Designing a minibinder for a Limosilactobacillus IrrE N-terminal-like domain-containing protein

The target is an IrrE N-terminal-like domain-containing protein from Limosilactobacillus, possibly a single domain of it.

Target sequence: MDVHNIVKQLNISVHYIDMEKPGYATISADKQLKFVFVSNRYPARVQKVTLIHELEHIAKQSGQTALYNATVSARLKMESEINRCVVYELVDDYIKHTGIEPENINYVDFMQLNYISSDYELVVKKTIKNYK

Starting binder sequence: SLKEKIRKLAQKIKEESGGGEQTEEEIEEIIEKLREDIEEIASGASEEEQEFLDELFDVIVGLKEEVGKISAKTIVEILEEAVDKFQ

Co-folded model of the target and the binder:
């Protein structure tokens, strides 16, 4: 279940406004009007994480267990996708600065240099292999 | 209808703000005038409609209190969205 469907099922109105706080939600879960406000002062990835975190809080308060579990699942998927983007950027930067061909990269050395957790070993290997 | 009355409130604010940026004092004045208009609409409304109007105003005031600075555009957007939510 994607974020847009979760927003629809919770009957939430999402607005992007200029504010210092990353996000704000009207928390009265038993009310007809549910609003989530997301600050447009932050990068798009921060806005997406902010939105899903607010949806998680509202879904938890609603008592709808299936919808809450779907919201948590969507958050974990989004966090995984963001981490893959970060790994790609590190690989891209390494190749551009060193000039090393992707097939010659020692992924263990690369991970140690960049302080990358072993949990991402498969992501790193895939990213190097698929590098354009 | 309640929807039409809320639409008129949104249009009134949109026209009076002129699409420009407002000072905090101007926003506070807009909100006070909105409170008065909502109270007038509520005086002739059903119990269900009165509860909806109370929620609507609470959203606007709650946001203003939480973030400090909001725009007339944000108030208009909240009002217009509320029209779509009322059954």
């Amino acid at each position: 279940m994607d974020v847009h469907n979760i927003v629809k099922q919770l009957n939430i109105s999402v607005h992007y406004i200029d504010m210092e706080k990353p996000g704000y939600a009207t928390i009265s879960a038993d009310k007809q009007l549910k609003f989530v406000f997301v600050s447009n002062r932050y990068p798009a990835r921060v806005q997406k994480v902010t939105l899903i975190h607010e949806l998680e809080h509202i879904a938890k308060q609603s008592g709808q267990t299936a919808l809450y579990n779907a919201t948590v699942s969507a958050r974990l998927k989004m966090e995984s996708e963001i981490n893959r983007c970060v790994v790609y950027e590190l690989v891209d930067d390494y190749i551009k600065h060193t000039g090393i061909e992707p097939e010659n990269i020692n992924y263990v050395d690369f991970m140690q240099l960049n302080y990358i957790s072993s949990d991402y070993e498969l992501v790193v290997k895939k990213t190097i292999k698929n590098y354009k | 209808s309640l929807k039409e009355k809320i639409r008129k409130l949104a249009q009134k604010i949109k026209e009076e703000s002129g699409g420009g940026e407002q000072t905090e004092e101007e926003i506070e004045e807009i909100i006070e005038k909105l409170r008065e208009d909502i109270e007038e609409i509520a005086s002739g409304a059903s119990e269900e409609e009165q509860e909806f109007l109370d929620e609507l105003f609470d959203v606007i005031v709650g946001l203003k209190e939480e973030v400090g600075k909001i725009s007339a555009k944000t108030i208009v957007e909240i009002l217009e969205e509320a029209v779509d939510k009322f059954q």

Every structure and binding outcome here comes from computation, not from experiment.

Step 1 applies E66->R + I78->F to the starting binder, the first reference. On binder helix 3, E66 forms a salt bridge with target K21 and rests against target Y24; on helix 4, I78 packs against target F35 and F37. The predicted affinity class is severely compromised. R66 keeps only the Y24 contact, F78 still meets both phenylalanines, and binder K85 loses target N11. A positive charge near K21 may be unfavorable, or the larger ring may fit poorly.

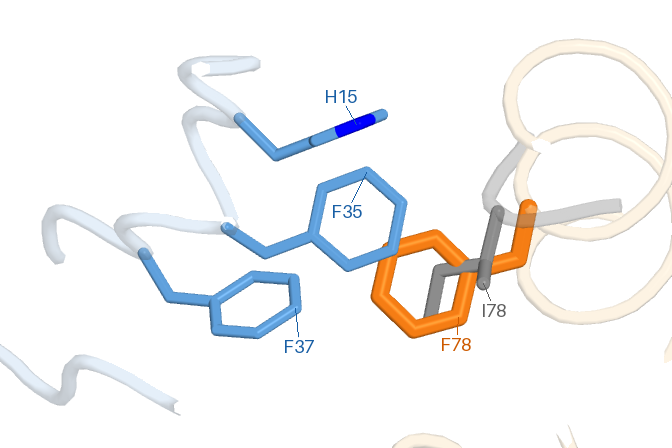
I78->F beside target H15, F35 and F37, with the old side chain in gray, the new one in orange and target residues in blue. Each close-up shows one of several predicted models, with close polar atoms joined by dashes; the text follows the consensus of the predictions, so the two can differ.

Step 2 tries G62->K + I78->F. G62, on helix 3, grazes target Y24, while I78 sits on target F35 and F37. The variant's predicted affinity decreases sharply. K62 adds no real contact, F78 retains only F35, and binder F52, L56 and V59 each lose a partner. The ring may be prying helix 3 away from the target.

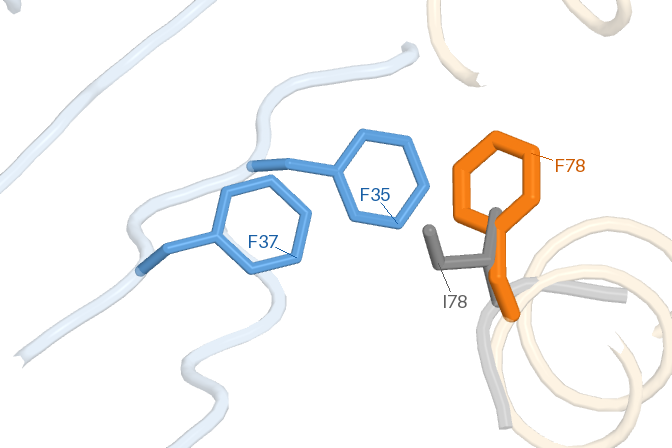
I78->F with target F35 and F37.

Step 3 is E55->Q + I78->K. E55, on helix 3, touches target K31 and hydrogen-bonds to the backbone of target Q32 and L33; I78 covers the phenylalanine pair. Under these mutations, the interface is expected to become much weaker. No reliable binding pose emerges. Burying a lysine against aromatic rings is the likelier problem, though it is not tested alone.

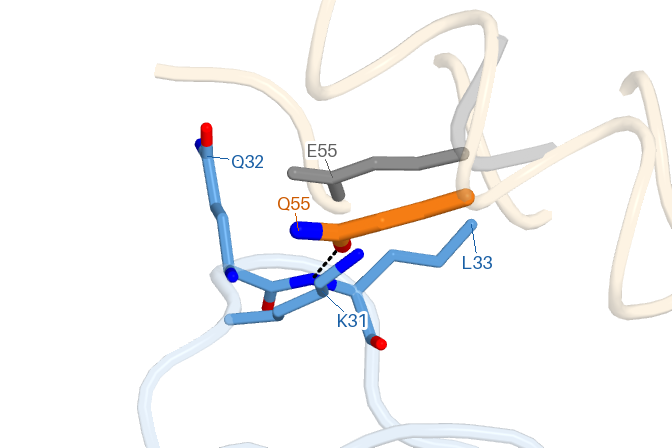
E55->Q with target K31, Q32 and L33.

Step 4 combines E66->N + E77->S. E66 holds the salt bridge to target K21, and E77, on helix 4, only brushes target H15. In the model, this variant binds better, and it becomes the reference. N66 stays against target Y24 and makes a backbone hydrogen bond to K21, S77 hydrogen-bonds to H15, and binder V67 gains Y24. The salt bridge is evidently dispensable, and short, neutral polar groups may suit this edge.

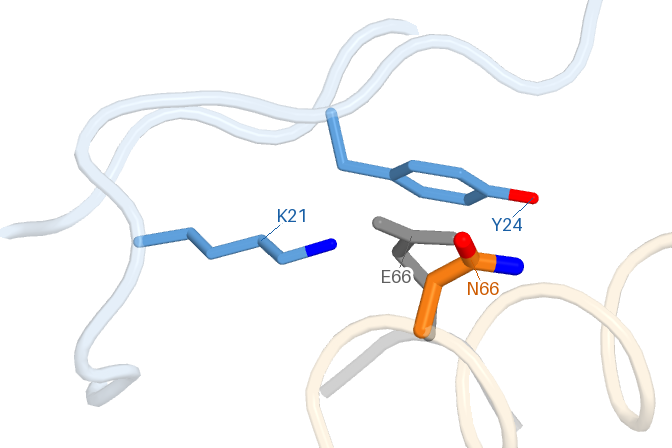
E66->N with target K21 and Y24.

Step 5 makes E55->A + N66->Y. E55 lies against target K31 and Q32 and bonds to that loop's backbone, while N66 contacts target K21 and Y24. The predicted affinity class improves, so both mutations enter the reference. A55 only skims target S28 and L33. Y66 packs against K21 and Y24 and hydrogen-bonds to the backbone of target G23. The gain could reflect the tyrosine's broader surface, the removal of a charge at 55, or both.

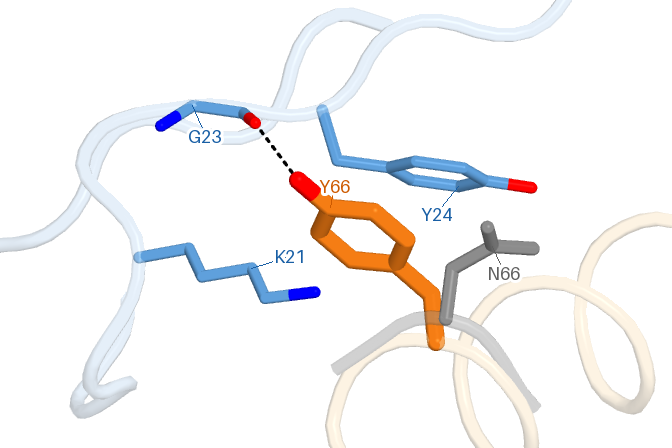
N66->Y with target K21, G23 and Y24.

Step 6 tests L63->M + K69->L. L63, on helix 3, nestles among target I17, Y24 and F37, whereas K69, in a binder loop, has no lasting contact. Computed affinity for the target falls steeply. M63 touches the same residues and L69 remains unengaged. Binder K85 gains a hydrogen bond to target S13, and binder Q87 loses one to target Q32. These contacts do not explain so large a drop.

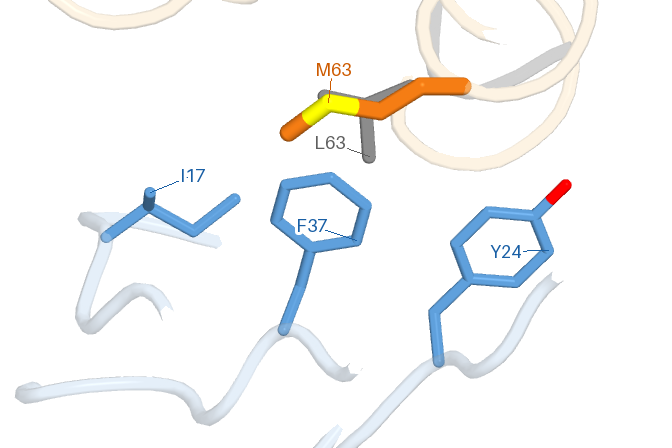
L63->M with target I17, Y24 and F37.

Step 7 pairs I78->F + Q87->I. I78 rests on target F35 and F37, and the terminal Q87 makes a backbone hydrogen bond to target Q32. The modelled interface becomes far weaker. F78 holds only F35, I87 makes no stable contact, and binder L63 loses target I17. Again, the ring may disturb the neighboring packing.

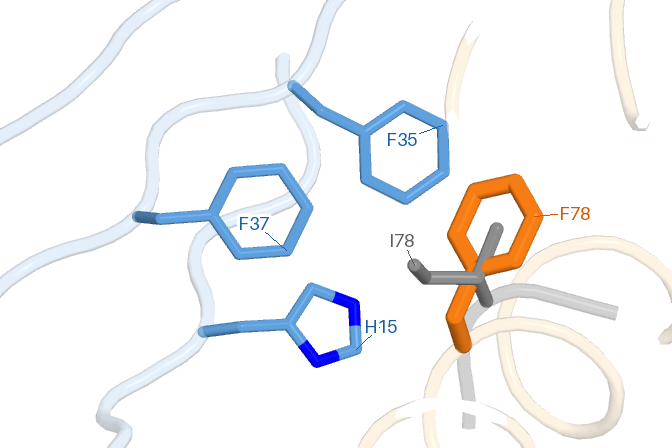
I78->F with target H15, F35 and F37.

Step 8 introduces F52->N + T74->F. F52, on helix 3, leans on target Q32 and L33, and T74, on helix 4, on target I17. The variant is predicted to bind much worse. The model cannot place it with confidence. Asparagine gives up a broad nonpolar surface and phenylalanine may crowd I17, so either could be responsible.

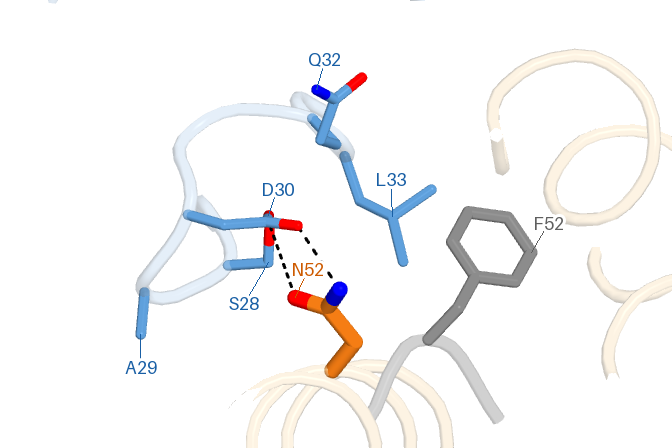
F52->N with target S28, A29, D30, Q32 and L33.

Step 9 is F52->M + V67->L. F52 covers target Q32 and L33, and V67, on helix 3, touches target M19. The computed affinity class is heavily compromised. M52 makes only glancing contact with target D30 and Q32, while L67 keeps M19 and binder L63 loses target I17. A flexible chain may be a poor substitute for a flat ring at 52, although the larger leucine could contribute.

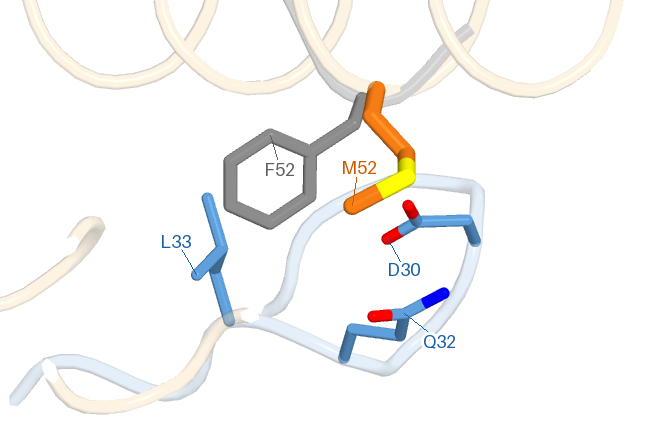
F52->M with target D30, Q32 and L33.

Step 10 tries Y66->N + E81->T. Y66 contacts target K21, G23 and Y24; E81, on helix 4, hydrogen-bonds to target S13 and lies against target F35. Predicted affinity increases, and this variant becomes the reference. N66 hydrogen-bonds to both K21 and Y24, while T81 bonds to target H15 and stays on F35. Binder A55 settles against target A29 and D30, and binder V59 moves from target T26 to S28. Threonine offers a hydroxyl for the histidine and a methyl for the ring, which may let the helices seat more closely.

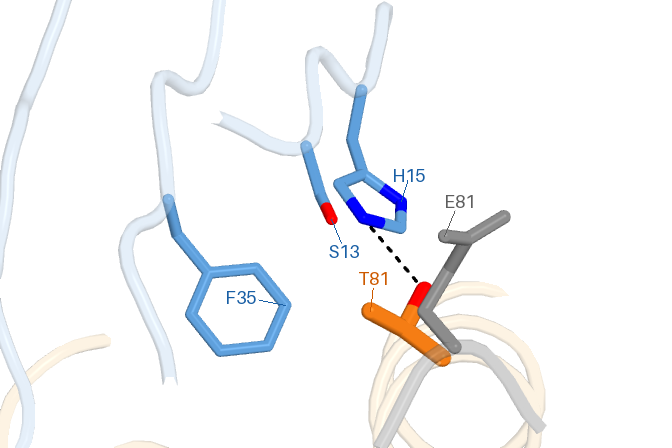
E81->T with target S13, H15 and F35.

Step 11 applies E51->H + S77->N. E51, on helix 3, just reaches target D30, and S77 hydrogen-bonds to target H15. The interface is expected to be neither stronger nor weaker, so the reference stands. H51 packs against D30, but N77 loses the bond to H15. The effects may cancel, or both may be minor.

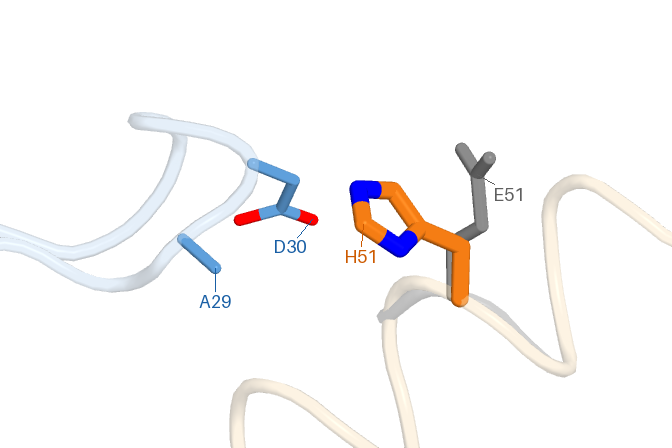
E51->H with target A29 and D30.

Step 12 makes L56->Q + G62->Y. L56, on helix 3, packs against target L33, and G62 is in faint contact with target Y24. This variant binds far worse in the prediction. The pose shifts, neither new residue finds a steady partner, and binder F52 and A55 lose contacts with the target's A29 to Q32 loop. Losing the leucine pairing or adding bulk at 62 could unseat helix 3.

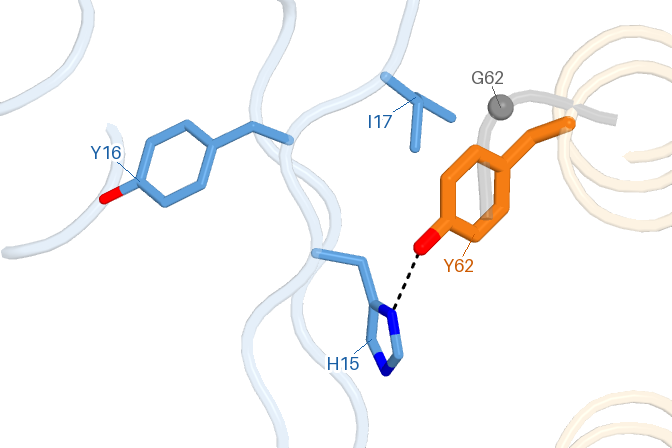
G62->Y with target H15, Y16 and I17, the old binder overlaid on the new pose.

Step 13 combines F52->Y + L63->F. F52 sits against target Q32 and L33, and L63 against target Y24 and F37. The predicted affinity class is essentially unaltered, and the reference stays. Y52 preserves both contacts. F63 keeps its partners and adds target I17, but binder T74 loses I17 and binder A55 loses target A29. Both sites appear to accept an aromatic ring, with no net benefit.

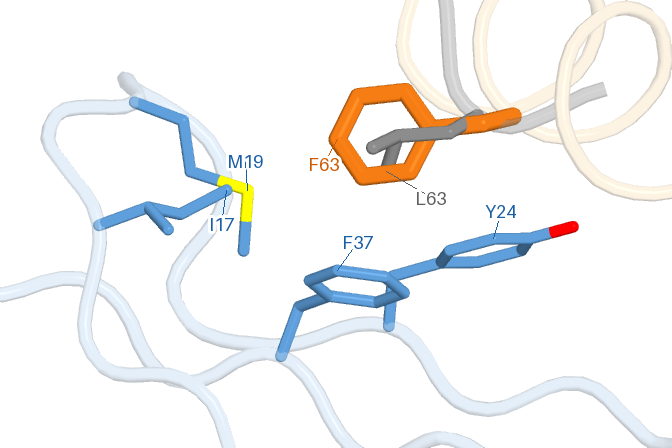
L63->F with target I17, M19, Y24 and F37.

Step 14 tests S77->Q + I78->F. S77 bonds to target H15, next to I78 on target F35 and F37. Modelled affinity decreases greatly. Q77 bonds instead to the backbone of target Y16, and F78 touches both rings, but binder F52 and A55 lose loop contacts. F78 has now accompanied large predicted losses with several different partners, which suggests it is too bulky, although it is never tested alone.

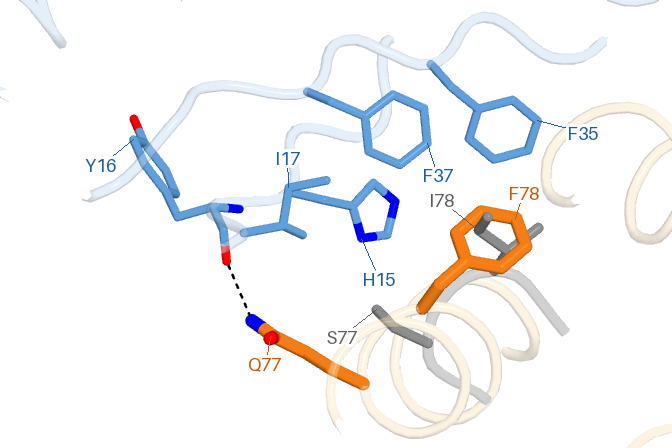
S77->Q + I78->F with target H15, Y16, I17, F35 and F37.

Step 15 is E51->N + L63->E. E51 grazes target D30, and L63 fills the space by target Y24 and F37. Under this pair, the computed interface becomes much weaker. N51 has no stable contact, E63 keeps only F37, and binder A55 and V59 lose their hold on target S28 to D30. The likely cost is a carboxylate stripped of water in a hydrophobic patch.

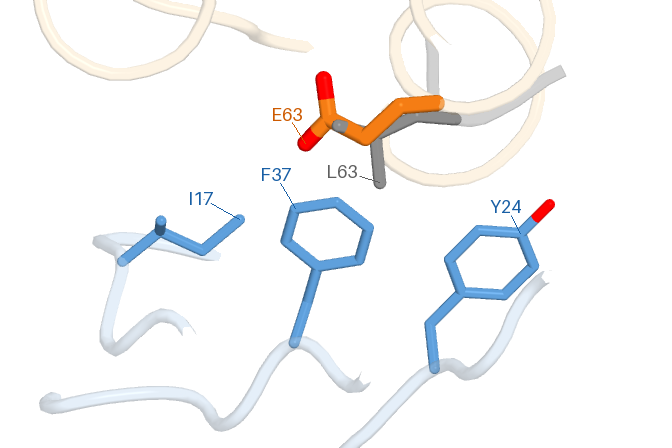
L63->E with target I17, Y24 and F37.

Step 16 introduces K69->R + K85->R. K69 lightly touches target D18; K85, on helix 4, hydrogen-bonds to target N11 and packs against target L33. The variant is predicted to bind about equally, leaving the reference in place. R69 stays marginal, R85 keeps both partners and adds a bond to the N11 backbone, and binder T81 gains one to target S13. These probably exposed bonds may gain little over bonding to water.

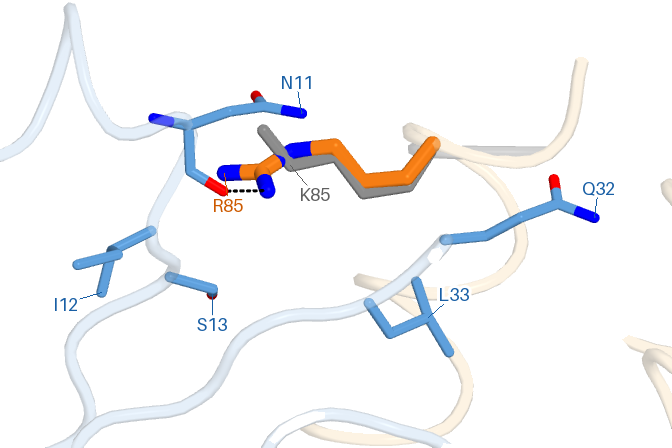
K85->R with target N11, I12, S13, Q32 and L33.

Step 17 tries A55->F + L63->H. A55 fits against target A29 and D30, and L63 against target Y24 and F37. The predicted affinity class is severely compromised, and no dependable pose is found. Phenylalanine may collide with the loop, while histidine brings polar atoms into the aromatic patch.

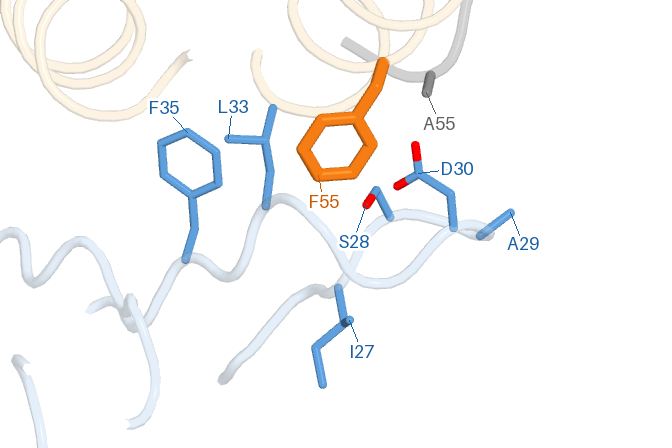
A55->F with target I27, S28, A29, D30, L33 and F35.

The best design overall is the step 10 variant, which carries E55->A + E66->N + E77->S + E81->T relative to the start. It has a confidently modelled interface and is predicted to bind far better than the starting binder.

Final binder sequence: SLKEKIRKLAQKIKEESGGGEQTEEEIEEIIEKLREDIEEIASGASEEEQEFLDALFDVIVGLKENVGKISAKTIVSILETAVDKFQ

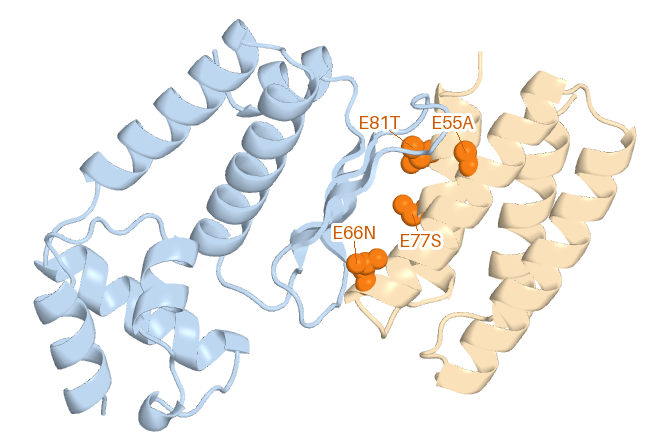
The final complex, with the target in pale blue, the binder in pale orange and side chains that differ from the start as orange spheres.

The predictions favor a hydrophobic center on binder helices 3 and 4, laid across the target's strands. I78 sits on target F35 and F37, V59 on S28 and F35, L63 on Y24 and F37, V67 on M19 and Y24, and T74 on I17. Position 63 appears to accept leucine or phenylalanine, while variants with methionine, histidine or glutamate there fare poorly. Near the target's A29 to L33 loop, the models favor phenylalanine or tyrosine at 52, leucine at 56 and a small alanine at 55.

Around that center, they favor short, neutral polar side chains in place of glutamates: N66 for target K21 and Y24, and S77 and T81 for target H15. Tyrosine also appears workable at 66, and lysine or arginine serves at 85, beside target N11 and L33. The predictions argue against phenylalanine at 78, charge at 63 or 78, loss of the ring at 52, and bulk at 55, 62 or 74. Because every mutation is tested in a pair, each of these preferences is an inference.